# Editing a minibinder against Acetobacter YjgF

The starting design is a 75-residue minibinder that lays its third strand alongside a strand of the translation initiation inhibitor YjgF from Acetobacter, with a helix resting on the surface nearby. All structures and binding outcomes here come from computation, not experiment.

Target sequence: MHFLNMVNPAQSQYGAHSSGIGRVEHVSGGLRLTGLRSGAPEGQSMAEQCQEALDHGLAALRAQGLSLSDVTRVVYLIANAAEFHTCAPILRHMFSSIAPSVTLIWVKALPAPHADIEFEFCIEADEQAD

Starting design: MYEISFRYSDENFEFWLYDKDKNREFEFYFEDGFEIVDDAEEAIKFIMDFLGVTDPELIEKLIEKLRKSEFYKEV

Predicted starting complex, target first:
């Protein structure tokens, strides 16, 4: 491994799995866990990418001392609309017991090569709603 | 109970659904140049089914609004 040939990460709080996937962004009134995607999407089906991306999201939540029940919004970035239906069992299983708000964005392409899907988990401080 | 709103932006199409019972919203956003066709209709059906929205009249209303929008044209 040639460390000098790698792009130096911009932040110090990558996920606990050391994959370099996921970022924690502190925003006004909350947190955003962004860049949740497969670490090696080439050769993976969209469903495989979806499962791995969500696993990274769970790990990122855990590293913050949070769980899915703390997530108030899930953002879906979808670059492969034709295959998205194959993710349904995974998504149904993952979100069956919580009701986060949903933002679903269809894009022409994601920045990561071969990426079909990417997630953001948003934890919004919303005391007024409760 | 659901409230429905419909919004245009310059180069994007946006649909809003608000579930008053669960205090959650659903937002659909189609990036510049993305055509709203059968894929978008299937995505709406999928998301609604996934989130437990089973009211067929609501789903058909959303699809009907999409089909009548200026973004859902045969070109």
């Amino acid at each position: 491994m040639h460390f000098l040939n790698m792009v130096n990460p911009a932040q110090s709080q990558y996920g606990a799995h050391s994959s370099g996937i996921g970022r924690v962004e502190h925003v006004s009134g909350g947190l955003r866990l962004t860049g949740l995607r497969s670490g090696a999407p080439e050769g993976q089906s969209m469903a495989e990418q979806c499962q791995e991306a969500l696993d990274h999201g769970l790990a990122a939540l855990r590293a913050q001392g949070l769980s899915l029940s703390d997530v108030t919004r899930v953002v879906y970035l979808i670059a492969n609309a034709a295959e998205f239906h194959t993710c349904a069992p995974i998504l149904r299983h993952m979100f069956s017991s919580i009701a986060p708000s949903v933002t679903l964005i269809w894009v022409k392409a994601l920045p990561a090569p071969h990426a079909d899907i990417e997630f953001e988990f948003c934890i919004e401080a919303d005391e007024q709603a409760d | 109970m659901y409230e429905i709103s419909f919004r245009y932006s310059d180069e994007n199409f946006e649909f809003w659904l608000y579930d008053k019972d669960k205090n959650r919203e659903f937002e659909f956003y189609f990036e510049d140049g993305f055509e709203i066709v059968d894929d978008a209709e299937e995505a709406i059906k999928f998301i609604m089914d996934f989130l437990g929205v089973t009211d067929p009249e609501l789903i058909e209303k959303l699809i009907e609004k999409l089909r009548k929008s200026e973004f859902y044209k045969e070109v």

Binder residues E25, E27, Y29 and E31 form backbone hydrogen bonds along target V102, L104 and W106. Binder F28, F30, F34 and A43 gather around target W106, while binder D49 and F50 meet target R92. Each variant edits the parent sequence, the best binder design so far.

## E27R + F28Y + Y29F

Problem: Binder E27 hydrogen-bonds to target T103, F28 touches target L104 and W106, and Y29 touches target I105. What is the predicted outcome of these edits?

Solution: A reduction, with no reliable pose. Arginine may be repelled by nearby target R73, or the hydroxyl at 28 may suit its nonpolar surroundings poorly.

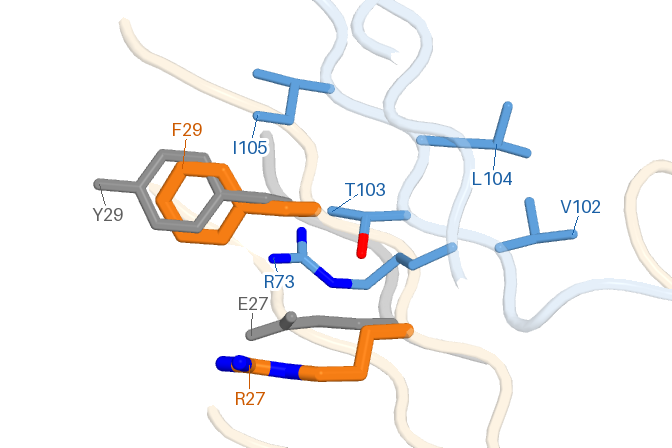
E27R and Y29F beside target R73, T103 and I105, with old side chains gray, new ones orange and target residues blue. The close-ups each come from a single predicted structure, whose polar contacts are dashed; some don't hold up in repeat predictions, and the text doesn't count them.

## E25Q + F26M

Problem: Binder E25 forms a salt bridge with target R73, and F26 rests on target V102. Only improvements are kept. Does this variant qualify?

Solution: It doesn't; predicted binding falls and the placement becomes uncertain. Losing the charge pair, the rigid ring or both could be responsible.

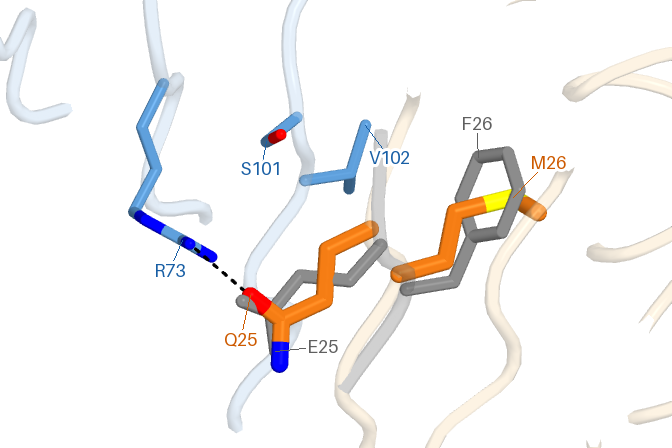
E25Q and F26M beside target R73, S101 and V102.

## N23L + F34Y

Problem: Binder N23 grazes target S101, while loop residue F34 contacts target A81 and W106. Do these edits raise, lower or preserve predicted binding?

Solution: They lower it. No dependable pose emerges, and the original contacts offer no clear explanation.

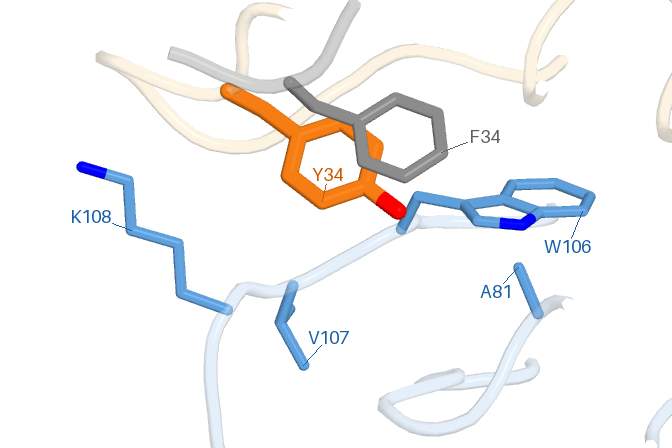
F34Y beside target A81 and W106.

## R24Y + F28W + L51M

Problem: Binder R24 lies against target A99 and P100, F28 against target L104 and W106, and L51 against target V102. Is the variant predicted to bind more strongly or more weakly?

Solution: More weakly, without a settled pose. Tryptophan may be too bulky at 28, though its effect is not isolated.

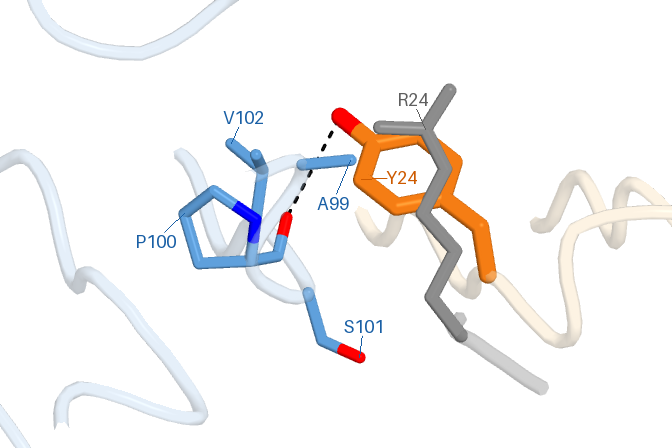
R24Y beside target A99 and P100.

## E25H + E27N + F28Q + Y29W

Problem: These binder strand positions touch target R73, T103, L104 and I105, respectively. What happens to modelled binding?

Solution: It drops, and the binder cannot be placed reliably. Removing an acidic partner for target R73 and making position 28 polar are plausible costs.

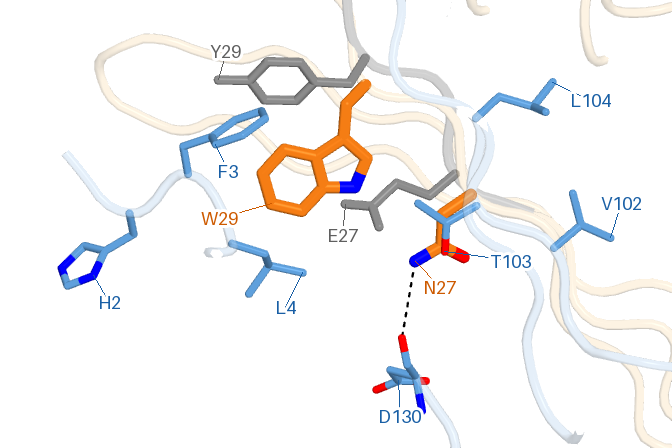
E27N and Y29W beside target V102, T103 and L104.

## Y29Q + E31Q + A43L

Problem: Binder Y29 touches target I105, E31 hydrogen-bonds to the target K108 backbone, and A43 meets target W106. Does this variant qualify as an improvement?

Solution: It doesn't; predicted binding is about level, so the parent sequence stays. Both glutamines keep the strand pairing and L43 still meets target W106, though the K108 bond disappears. Pairing uses backbone atoms, which may explain the tolerance.

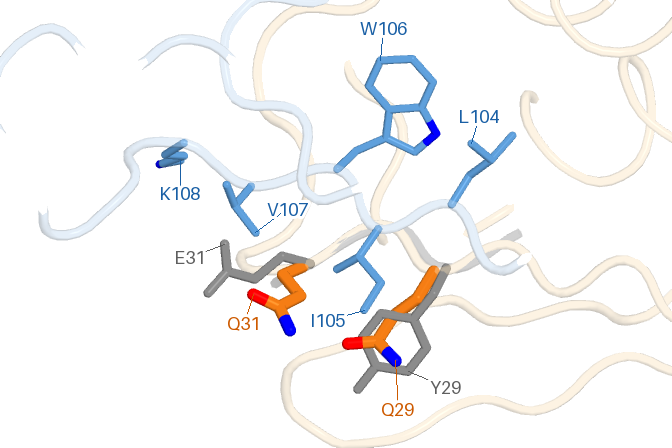
Y29Q and E31Q beside target I105, V107 and K108.

## F26P + E31Y

Problem: Binder F26 contacts target V102, and E31 pairs with the target W106 backbone. Is predicted binding raised, lowered or preserved?

Solution: Lowered, with no trustworthy pose. Proline lacks an amide hydrogen and restricts the backbone, so it probably distorts the pairing strand.

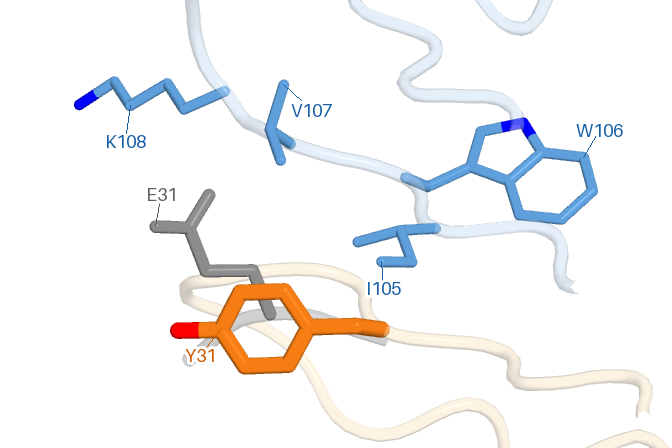
E31Y beside target W106, V107 and K108.

## E25L + E31L

Problem: These binder glutamates make polar contacts with target R73 and K108 at opposite ends of the pairing. Do leucines give a stronger or weaker predicted binder?

Solution: A weaker one, whose position is unresolved. Leucine side chains form neither salt bridges nor hydrogen bonds, which may loosen the strand.

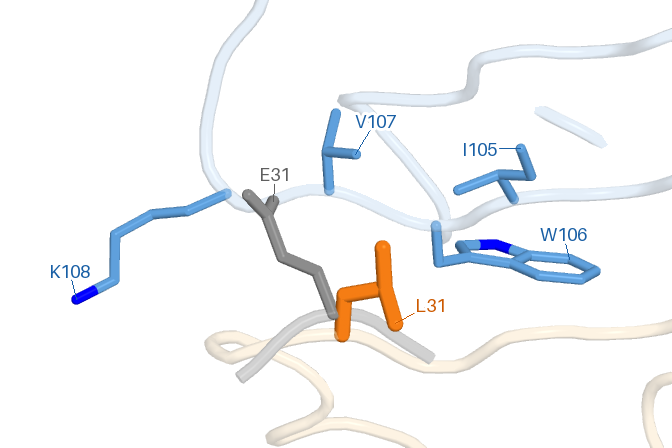
E31L beside target V107 and K108.

## R24L + F28Y + F30L + F50L

Problem: Binder R24 touches target A99 and P100, F28 and F30 meet target W106, and F50 contacts target L91 and R92. What is the computed outcome?

Solution: A reduction in predicted binding, with no convincing pose. Disturbed aromatic packing around target W106 is one possible cause among these edits.

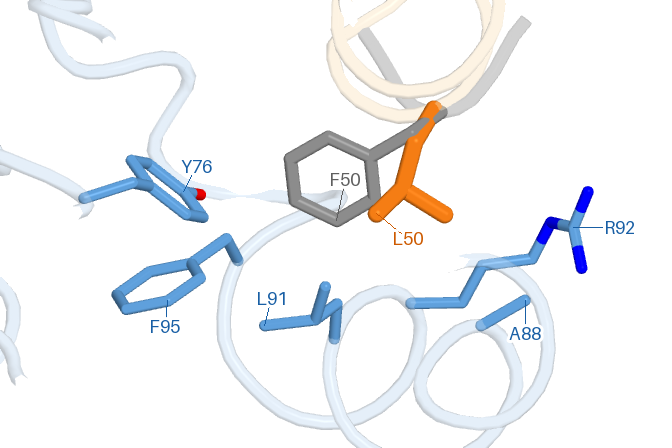
F50L beside target A88, L91 and R92.

## E27Q + D32K + A43L

Problem: Binder E27 hydrogen-bonds to target T103, D32 brushes target K108, and A43 touches target W106. Does this variant earn a place?

Solution: It doesn't; predicted binding is flat, and the starting design remains the parent sequence. All three contacts persist, suggesting that the bond to target T103 needs no negative charge.

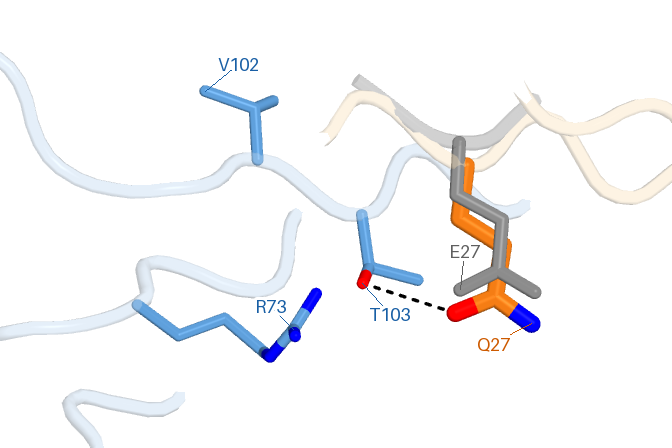
E27Q beside target R73, V102 and T103.

## E27H + F50L

Problem: Binder E27 hydrogen-bonds to target T103, while helix residue F50 leans on target L91 and R92. Does this pair raise, lower or preserve predicted binding?

Solution: It raises it greatly, and the variant becomes the parent sequence. The pose shifts. H27 keeps the backbone pairing and touches target T103 without the hydrogen bond, L50 also reaches target A88, and binder D32 gains a salt bridge with target K108. The smaller leucine may let the helix settle better, but F50L also appears in an earlier losing variant, and neither edit is tested alone.

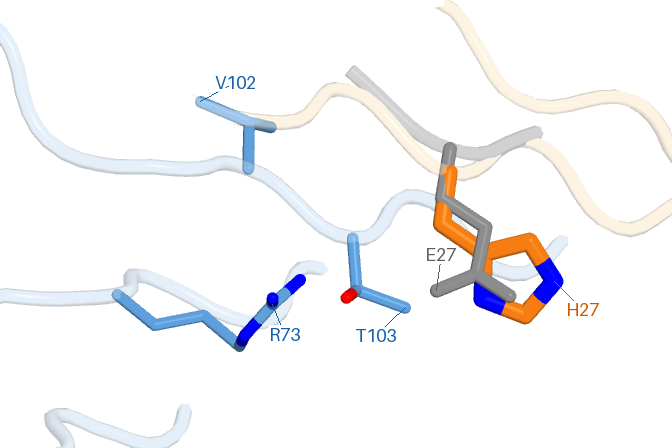
E27H beside target R73, V102 and T103.

## F28Y + Y29S

Problem: Binder F28 sits against target L104 and W106, and Y29 against target I105. Is this variant a stronger or weaker predicted binder than its parent sequence?

Solution: A far weaker one, lacking a credible pose. Burying a hydroxyl at 28 may be costly, and serine favors strands less than tyrosine does.

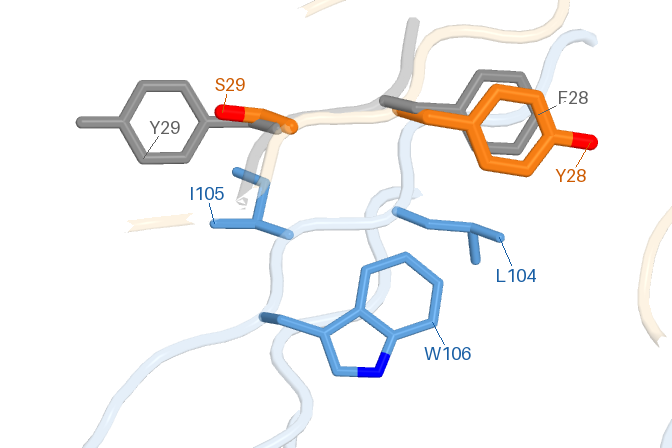
F28Y and Y29S beside target L104, I105 and W106.

## Y29V + F34V + L51F

Problem: Binder Y29 touches target I105, F34 now has no consistent partner, and L51 touches target V102. What is the predicted outcome?

Solution: An improvement, and all three edits carry forward. V29 keeps the pairing, V34 contacts target W106, V107 and K108, and F51 spreads across target F95, I98, P100 and V102. Binder D39 and A40 also gain contacts. Broader packing and a strand-favoring valine may outweigh the lost polar links from binder E31 and D32 to target K108.

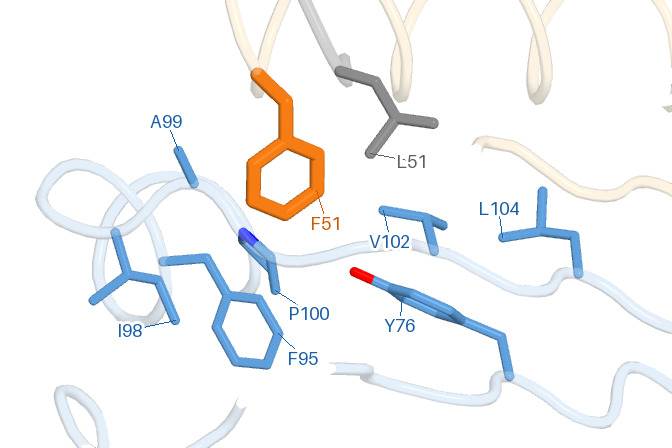
L51F beside target F95, I98, P100 and V102.

## R24W + F30Y + A40G + F51Q

Problem: Binder R24 lies along target A99 to S101, F30 and A40 touch target W106, and F51 covers the patch around target F95. Does this variant qualify as an improvement?

Solution: It qualifies; predicted binding rises, making it the parent sequence. W24 hydrogen-bonds to the target P100 backbone and Y30 stays on target W106, while G40 and Q51 make only glancing contact. Binder I36 and A43 now meet target W106, and F26 reaches target L104. The new bond and repacking may compensate for losing the ring at 51.

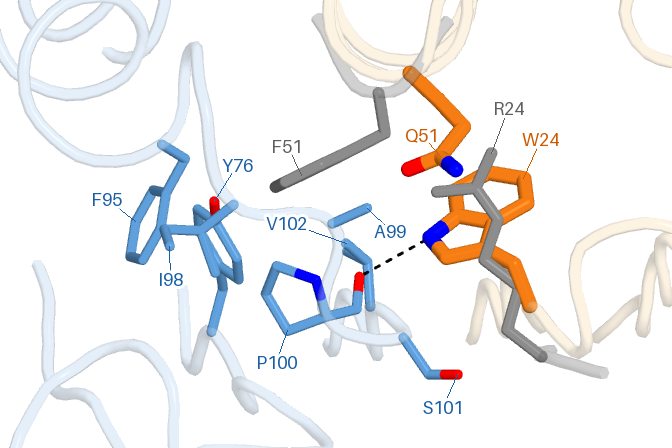
F51Q and R24W beside target F95, P100 and S101.

## E25V + D32M + E42F + L50V

Problem: Binder E25 forms a salt bridge with target R73, D32 and E42 skim target K108 and H85, and L50 contacts target R92 and F95. Is predicted binding raised, lowered or preserved?

Solution: Sharply lowered, with no reliable placement. Losing the salt bridge or shortening the side chain at 50 could explain it.

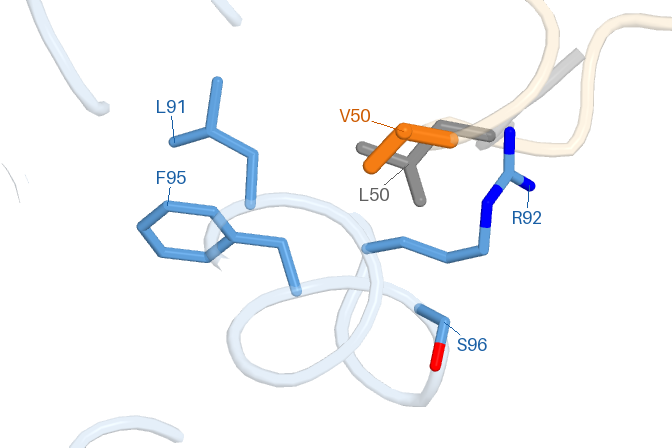
L50V beside target L91, R92 and F95.

## I36N + A43M

Problem: Binder I36 touches target W106, and A43 touches target F84 and W106. Is the variant expected to bind more strongly or more weakly?

Solution: Neither; predicted binding is about equal, so the parent sequence stays. M43 additionally reaches target I78, A81 and L104, while N36 nearly loses target W106. The gain and loss may cancel.

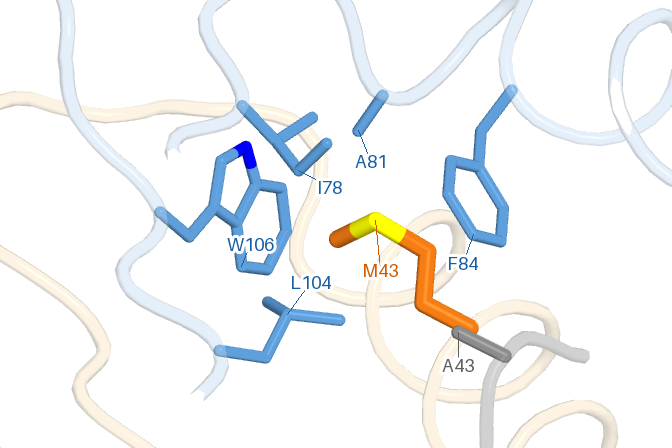
A43M beside target I78, A81, F84, L104 and W106.

## The final design

The best design carries R24W + E27H + Y29V + F30Y + F34V + A40G + F50L + L51Q and is predicted to bind far better than the start.

Final sequence: MYEISFRYSDENFEFWLYDKDKNWEFHFVYEDGVEIVDDGEEAIKFIMDLQGVTDPELIEKLIEKLRKSEFYKEV

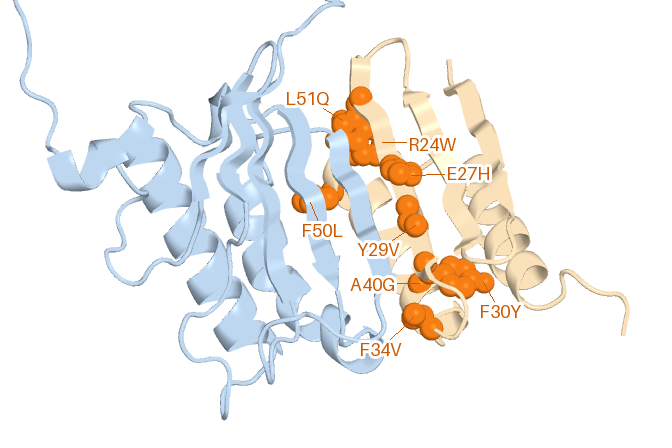
The final complex, with the target pale blue, the binder pale orange and side chains that differ from the start as orange spheres.

## What this target wants

The predictions favor a binder strand paired through positions 25, 27, 29 and 31 with target V102, L104 and W106. Since edits always come in groups, individual preferences are inferences.

On that strand, they favor E25 opposite target R73, phenylalanines at 26 and 28, and W24 bonding to the target P100 backbone. Histidine suits 27 and valine suits 29, while glutamine is tolerated at 27, 29 and 31. Target W106 is best surrounded by aromatic rings at binder 28 and 30 and aliphatic side chains at 34, 36 and 43. On the binder helix, D49 supplies a charge partner for target R92, with F46 and L50 packing nearby.

Avoid proline in the pairing strand, and be wary of replacing binder E25, F26 or F28: every variant that does so has weaker predicted binding. Variants that enlarge position 43 bring no predicted gain, even when it touches more of the target.